Substitutions in an antibody Fv against a bacterial nucleotidyltransferase domain

The target was a bacterial protein containing a polymerase beta nucleotidyltransferase domain. Its binding site combined a largely helical stretch bearing aromatic and aliphatic side chains, neighbouring loops, and a cluster of aspartates.

Target sequence: MQRLLTENIDRIRALCISYNVKSLFAFGSVCTDRFNEESDVDLLISFNPMEYGEYADTYFELAEKFENLLHRPVDLVTDKSLSNPYFIESINQTKTLIYGA

Starting Fv: VH: QVQLVQSGAEVKKPGSSVKVSCKASGGKLRKYLIHWVRQAPGQGLEWMGIILPLFDSRYYNQRFKGRVTITADESTSTAYMELSSLRSEDTAVYYCAREPIRADLVGAKTVWGQGTLVTVSS VL: DIVMTQTPLSLSVTPGQPASISCRSSQSLVDDNGITYLHWYLQKPGQSPQLLIYEASNLASGVPDRFSGSGSGTDFTLKISRVEAEDVGVYYCMQMFKEPATFGQGTKLEIK

In silico complex, binder last:
């Protein structure tokens, strides 16, 4: 897990608590030696149950706060937004837990 | 607005190899999956394989068994498909197709290249 | 490999009339989460294929609502409520549930 994430881990976890996050995983280059100054931060997120309208506001606010915290573009992917079976297989083999169970 | 531009038509001899390029005019390849599909003259579509640049993962149709190599170069926004040990039955139009990782964008951002005719003749 | 069987292979339709294309898979295309890995493409004359319908029933962006997709398990249908001249071409179903992804043979739609 990249230094960018480990140096900010307490603040990342605090945001997850504040925004009703069930689990947060890192995936993609941020989990590898290929991560560089031009790399996006790819995060897989699941939320605890909430109203759908509250969900959308929570999603966009949290994505913005992660980008501000990490000073990087953040690609915040929800488990509900994944449907390609090759992608699901690859993410499940490579993801790293940041927060939750 | 985004286009996939493929390399030009090629004429090849049996036993040689061909490498077709597929360049995206915008967007980072890592946010997409790239399929390769071919169509022999007068025939239907045949899936050859897929690359997931984000993971450097590749899946191939075993019908081609070791003859297909799919790669991607993020710095040039270009994907490649190489087919080796060419035979006359490999004469086809070869397409790349780019599918977004996010399912909610599949309907809006799935695009195909224009196709590349590869003719294998002696 | 999952075999995809389309019927009919050729269809000639009077403009304004409905059309229906069937696609059958040799095994279920639905995963444990209820996602159906069945897509429909149209290849117009002289063009590359284009996505029409993804995950059995979702219309791609810019596809007219006279197109619809339905079905589950192994039996799928593409319907056009009122065929127009611009609908001519070859329609393909495709599964992406099991490696390798496979296409149906195609259904050629013509205006009579």
């Amino acid at each position: 897990m990249q230094r960018l994430l480990t140096e900010n881990i307490d603040r990342i976890r605090a945001l997850c608590i504040s925004y009703n996050v069930k689990s947060l995983f890192a995936f993609g280059s941020v989990c590898t030696d290929r991560f560089n100054e031009e790399s996006d931060v790819d995060l897989l997120i699941s939320f605890n149950p909430m109203e759908y309208g509250e969900y959308a506001d929570t999603y966009f606010e949290l994505a913005e706060k992660f980008e501000n915290l990490l000073h990087r573009p953040v690609d915040l992917v929800t488990d509900k937004s994944l449907s390609n079976p090759y992608f699901i297989e690859s993410i499940n083999q490579t993801k790293t837990l940041i927060y939750g169970a | 607005q985004v286009q996939l531009v493929q390399s030009g038509a090629e004429v090849k001899k049996p036993g040689s190899s061909v490498k077709v390029s597929c360049k995206a005019s915008g967007g980072k390849l890592r946010k997409y999956l790239i399929h390769w599909v071919r169509q022999a003259p007068g025939q239907g579509l045949e899936w050859m394989g897929i690359i997931l640049p984000l993971f450097d993962s590749r899946y191939y149709n075993q019908r081609f068994k070791g003859r297909v190599t799919i790669t991607a170069d993020e710095s040039t926004s270009t994907a490649y498909m190489e087919l080796s040990s060419l035979r006359s039955e490999d004469t086809a139009v070869y397409y790349c197709a780019r599918e977004p990782i996010r399912a909610d964008l599949v309907g809006a951002k799935t695009v195909w290249g224009q196709g590349t005719l590869v003719t294998v003749s002696s | 490999d999952i075999v995809m069987t389309q019927t009919p292979l050729s269809l000639s339709v009077t403009p304004g009339q409905p059309a229906s294309i069937s696609c059958r898979s040799s095994q279920s295309l639905v995963d444990d989460n209820g996602i159906t890995y069945l897509h429909w493409y149209l290849q117009k004359p002289g063009q590359s294929p284009q996505l029409l319908i993804y995950e059995a029933s979702n219309l791609a962006s810019g596809v007219p609502d006279r197109f619809s997709g339905s079905g589950s398990g192994t039996d799928f249908t593409l319907k056009i409520s009122r065929v127009e001249a611009e609908d001519v071409g070859v329609y393909y179903c495709m599964q992406m549930f099991k490696e390798p992804a496979t296409f149906g043979q195609g259904t050629k739609l013509e205006i009579k």

Residues are numbered sequentially along each chain. H: and L: mark the binder's heavy and light chains, and target residues have no prefix. At the start, CDR-H2 lay against F27, Y86, F87 and S90, the light chain met S83, P85 and Y86, and CDR-H1 faced D40 and D42. All structures and changes in binding were computed, and none was checked by experiment. Each variant was made from the best design so far, the baseline, and compared with it.

1. Following H:L54->I, the Fv was predicted to bind far more strongly. In CDR-H2, the leucine had touched F27, G28 and F87, whereas the isoleucine kept only F27. A beta-branched side chain may have suited the loop better, but the contacts did not explain the gain. This variant became the baseline.

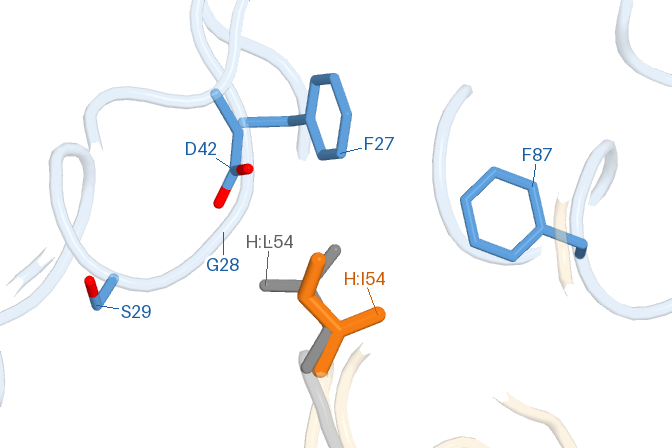
H:L54->I near F27, G28, S29, D42 and F87, with the old side chain gray, the new one orange and target residues blue. Here and below, any dashes link polar atoms that lie close in one sampled model; the text counts only contacts that most of the models share.

2. H:Y59->S weakened predicted binding. This CDR-H2 tyrosine had rested against Y86 and E89 and hydrogen-bonded to S90, while serine reached only Y86. Contacts shifted elsewhere too, including loss of the hydrogen bond from H:S57 to S90. Serine was probably too short to span this face of the helix, and the tyrosine stayed.

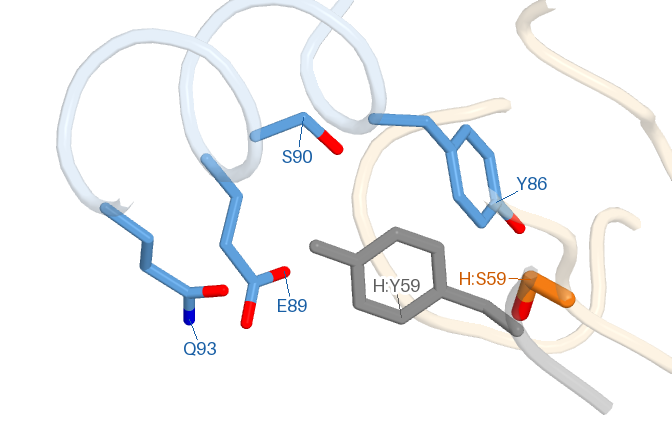
H:Y59->S beside Y86, E89, S90 and Q93.

3. When H:R30->S/L:Y37->F was introduced, modelled binding was essentially unchanged. In CDR-H1, serine gave up the arginine's salt bridge to D42 and found no lasting partner. In CDR-L1, phenylalanine lost the hydrogen bond to the S83 backbone but lay against S83 and P85. Neither polar interaction seemed indispensable, although a new bond from the H:I54 backbone to R34 may have compensated. The pair was not kept.

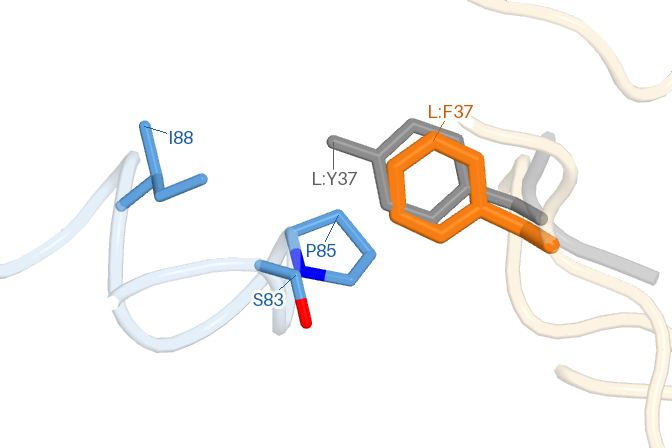
L:Y37->F beside S83, P85 and I88.

4. The L:Y37->L/L:M96->I variant looked like an improvement in the predictions. Both new side chains, in CDR-L1 and CDR-L3 respectively, still touched P85. The tyrosine's bond to the S83 backbone was gone, as were the methionine's contact with Y86 and that of L:I35 with S83. Branched aliphatic groups may have fitted the nonpolar proline ring better, but neither substitution could be credited alone. Both entered the baseline.

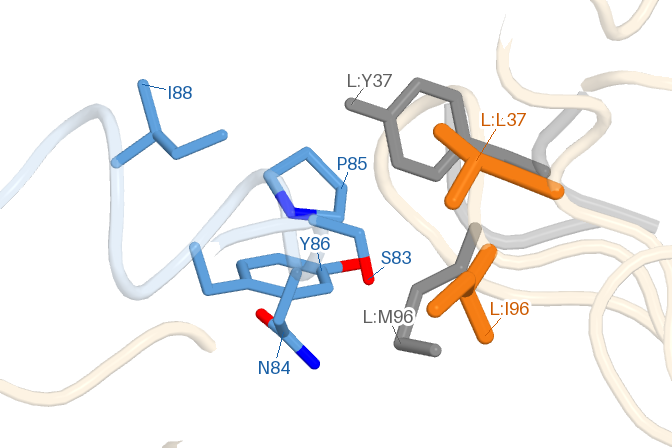
L:Y37->L/L:M96->I around S83, N84, P85, Y86 and I88.

5. With H:E99->S, computed binding got worse. The CDR-H3 glutamate had hydrogen-bonded to N84, and serine made no stable contact with the target. Serine can also form hydrogen bonds, so the likely problem was its shorter reach. The glutamate was retained.

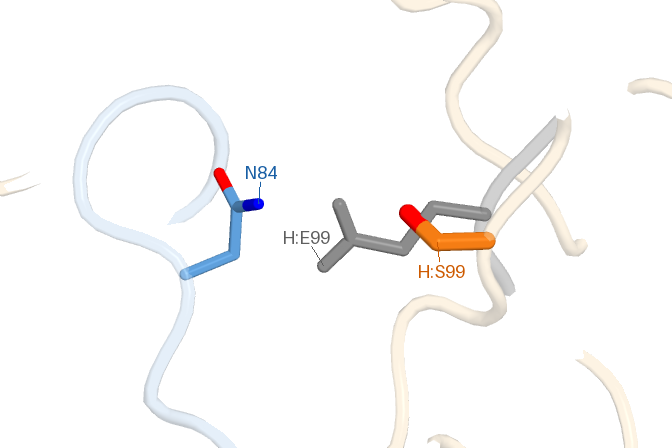
H:E99->S opposite N84.

6. Following L:I96->L, predicted binding was about the same. Leucine kept the contact with P85 and added Y86, which the original methionine had also reached. Touching Y86 from this position apparently brought little benefit, and isoleucine remained.

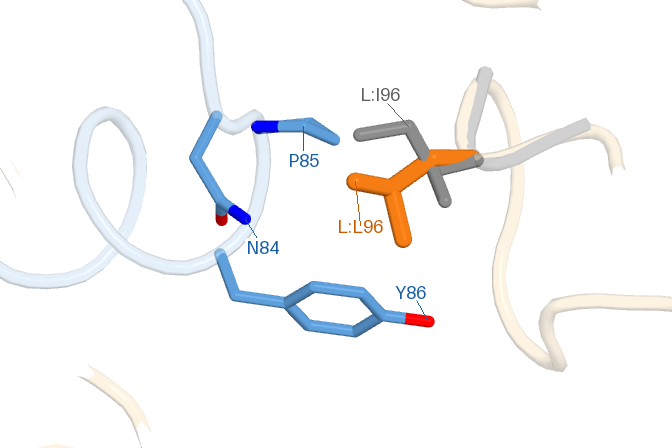
L:I96->L near N84, P85 and Y86.

7. Following H:K31->F/H:Y59->A, the Fv was expected to bind far more weakly. The CDR-H1 lysine had only grazed D75, whereas the tyrosine had engaged Y86, E89 and S90. The variant could not be placed reliably on the target, so its contacts were unknown. Losing the tyrosine was a plausible cause, given variant 2, but a phenyl ring near the aspartates may also have hurt. The baseline stood.

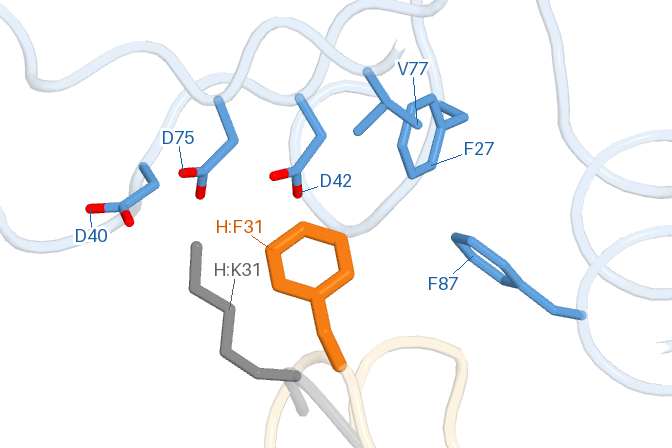
H:K31->F with F27, D40, D42, D75, V77 and F87.

8. H:Y59->E/L:L37->V greatly weakened modelled binding. Valine still met P85, as leucine had. Glutamate kept Y86 but lost the tyrosine's interactions with E89 and S90, and it placed a negative charge near E89. That made it the likelier culprit, although the two substitutions were not tested separately. Both were discarded.

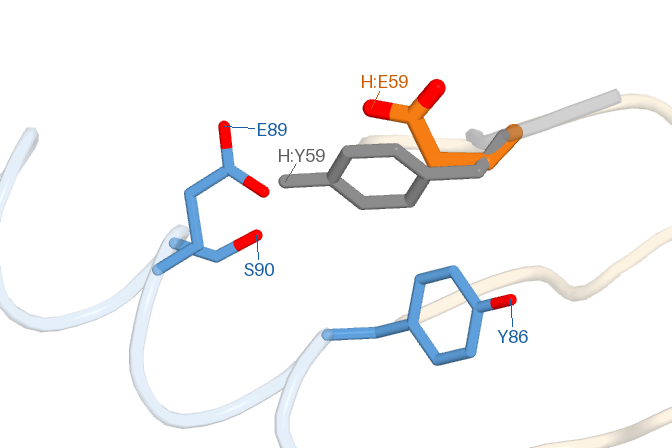
H:Y59->E beside Y86, E89 and S90.

9. When H:F55->L was introduced, predicted binding improved. This CDR-H2 leucine occupied the same mostly hydrophobic patch as the phenylalanine, formed by F27, F87, S90 and I91. Around it, H:L33 and H:I54 gained contact with F87, and H:Y59 exchanged its hydrogen bond to S90 for packing. The smaller side chain may have let its neighbours settle closer. This variant became the baseline.

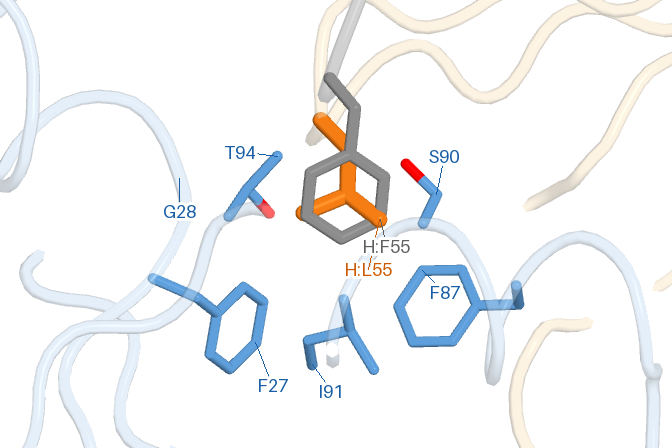
H:F55->L among F27, G28, F87, S90, I91 and T94.

10. The H:I50->L/L:E99->G variant looked like a step backward in the calculations. Both original residues, in CDR-H2 and CDR-L3, had leaned on Y86. Leucine still did, but glycine scarcely reached it. H:L52 also lost Y86, and H:L33 and H:I54 lost F87, although H:Y59 gained a bond to the Y86 backbone. Packing around the two rings appeared to loosen, through either substitution or both, and neither was kept.

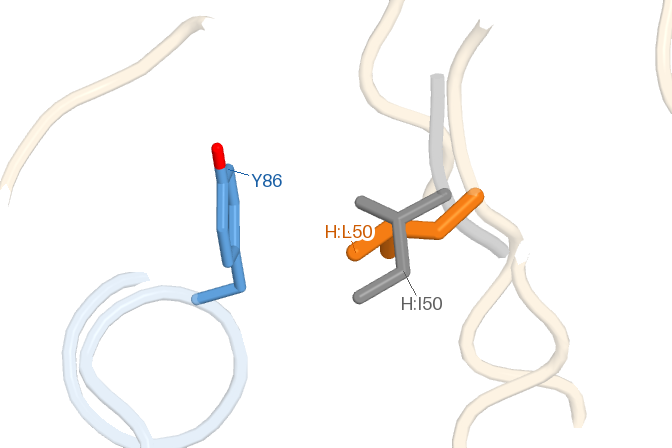
H:I50->L next to Y86.

11. With L:F97->L, computed binding stayed about where it was. Both side chains merely brushed P85 from CDR-L3, which suggested a peripheral position with little use for an aromatic ring. The baseline did not change.

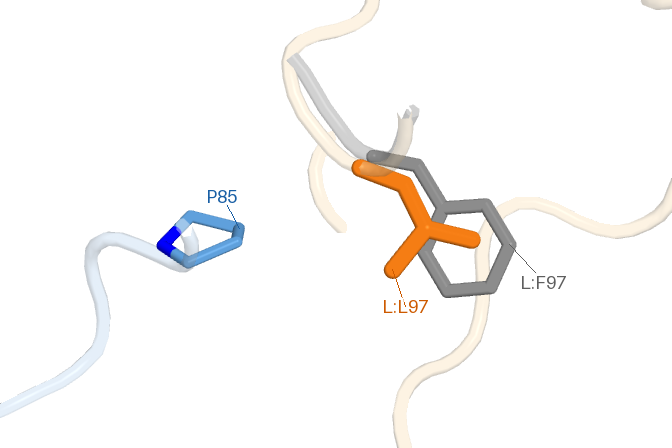
L:F97->L next to P85.

12. Following H:S57->N, predicted binding was essentially unaltered. Asparagine hydrogen-bonded to S90 just as the CDR-H2 serine had, so either small polar residue seemed adequate. Serine stayed.

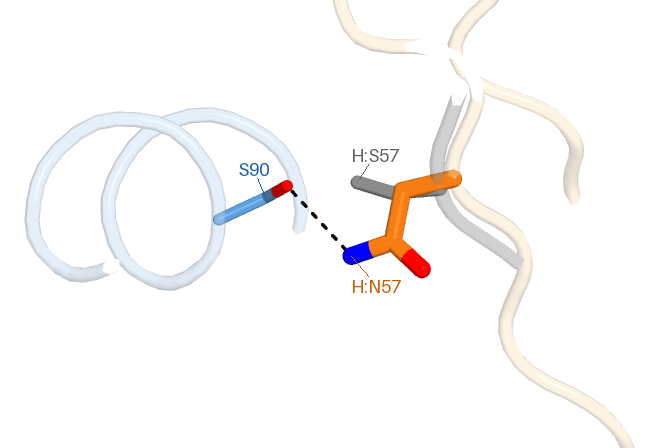
H:S57->N opposite S90.

13. Following H:L55->Y, the Fv was predicted to bind far more weakly. Tyrosine kept F87, S90 and I91 and added hydrogen bonds to T94 and the G28 backbone, but both it and H:I54 lost F27. H:L33 lost F87, and the salt bridge from H:R30 to D75 gave way to one from H:K31 to D40. Since leucine had also outperformed phenylalanine, the patch probably preferred a compact nonpolar group, and the new hydrogen bonds did not seem to repay the disturbed packing. Leucine was retained.

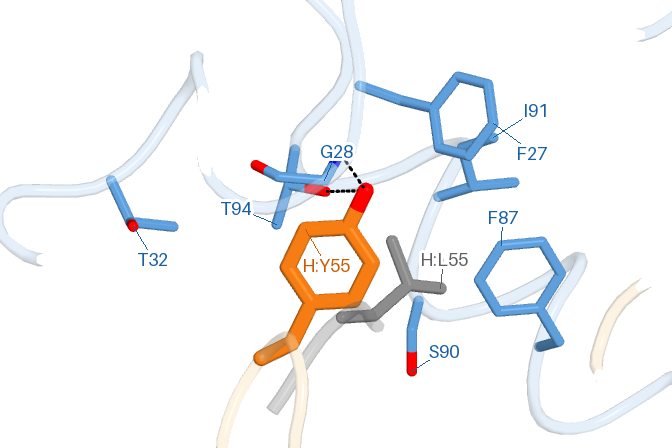
H:L55->Y among F27, G28, T32, F87, S90, I91 and T94.

14. H:I50->S sharply weakened predicted binding. Isoleucine had sat against Y86, and the serine variant gave no trustworthy model of the complex. As a single substitution, it pointed to a need for hydrophobic bulk here, whether to support Y86 or to shape CDR-H2. Isoleucine stayed.

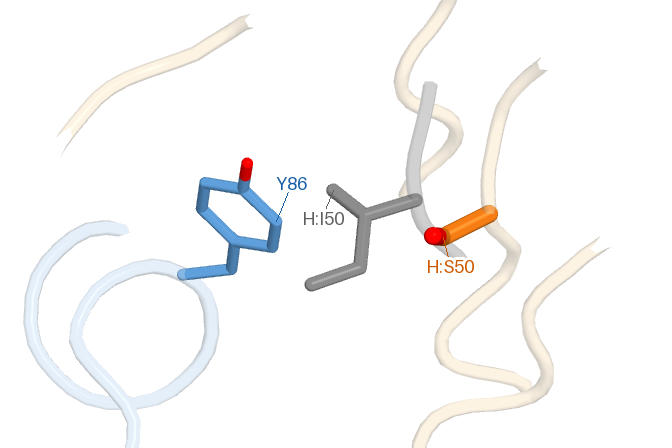
H:I50->S next to Y86.

15. When H:L52->H was introduced, modelled binding was much weakened. The CDR-H2 leucine had bridged Y86 and F87, whereas histidine touched only F87. H:I54 also lost F87, and H:Y59 no longer pressed against S90. A flat, polar imidazole was probably a poor replacement for an aliphatic group between these rings. The variant was dropped.

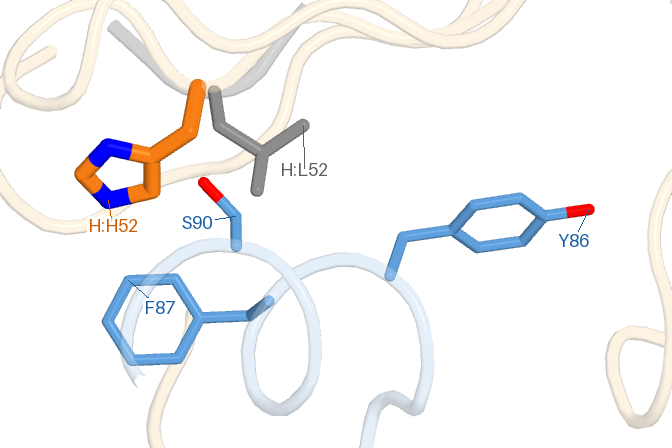
H:L52->H near Y86, F87 and S90.

16. The H:A103->R/L:E99->V variant looked like a wash in the predictions. In CDR-H3, arginine preserved the alanine's backbone-to-backbone hydrogen bond with S81 and added contact with S83, while valine took over the glutamate's packing on Y86. H:Y59 gained hydrogen bonds to E89 and the Y86 backbone, but H:W47 and H:L52 lost Y86. Gains and losses may have cancelled, and the baseline was kept.

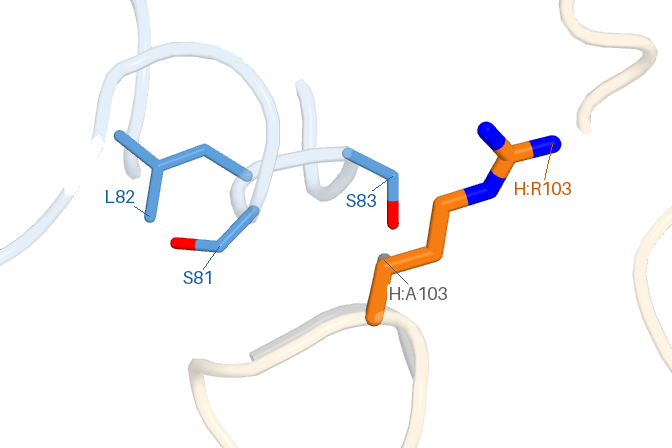
H:A103->R beside S81, L82 and S83.

The best design was variant 9, carrying H:L54->I/H:F55->L/L:Y37->L/L:M96->I. It was predicted to bind far better than the starting Fv, with a confidently modelled interface.

Final Fv: VH: QVQLVQSGAEVKKPGSSVKVSCKASGGKLRKYLIHWVRQAPGQGLEWMGIILPILDSRYYNQRFKGRVTITADESTSTAYMELSSLRSEDTAVYYCAREPIRADLVGAKTVWGQGTLVTVSS VL: DIVMTQTPLSLSVTPGQPASISCRSSQSLVDDNGITLLHWYLQKPGQSPQLLIYEASNLASGVPDRFSGSGSGTDFTLKISRVEAEDVGVYYCMQIFKEPATFGQGTKLEIK

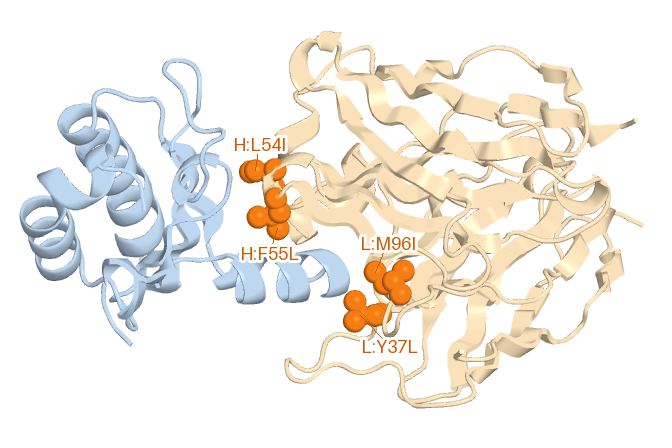
The final complex, with the target pale blue, the binder pale orange and side chains that differ from the start as orange spheres.

The predictions favored a binder that surrounded F27, Y86 and F87 with medium-sized aliphatic side chains from CDR-H2: H:I50, H:L52, H:I54 and H:L55. They also favored the long aromatic H:Y59 across Y86, E89 and S90, the reach of H:E99 to N84, and L:L37 with L:I96, as a pair, against P85. There was latitude for similar residues at H:S57, L:I96 and L:F97. The changes to avoid were polar residues at H:I50 or H:L52, an aromatic ring at H:L55, and shortening H:Y59 or H:E99. Added contacts and hydrogen bonds were poor guides to predicted binding, which seemed to depend more on the fit of the hydrophobic centre.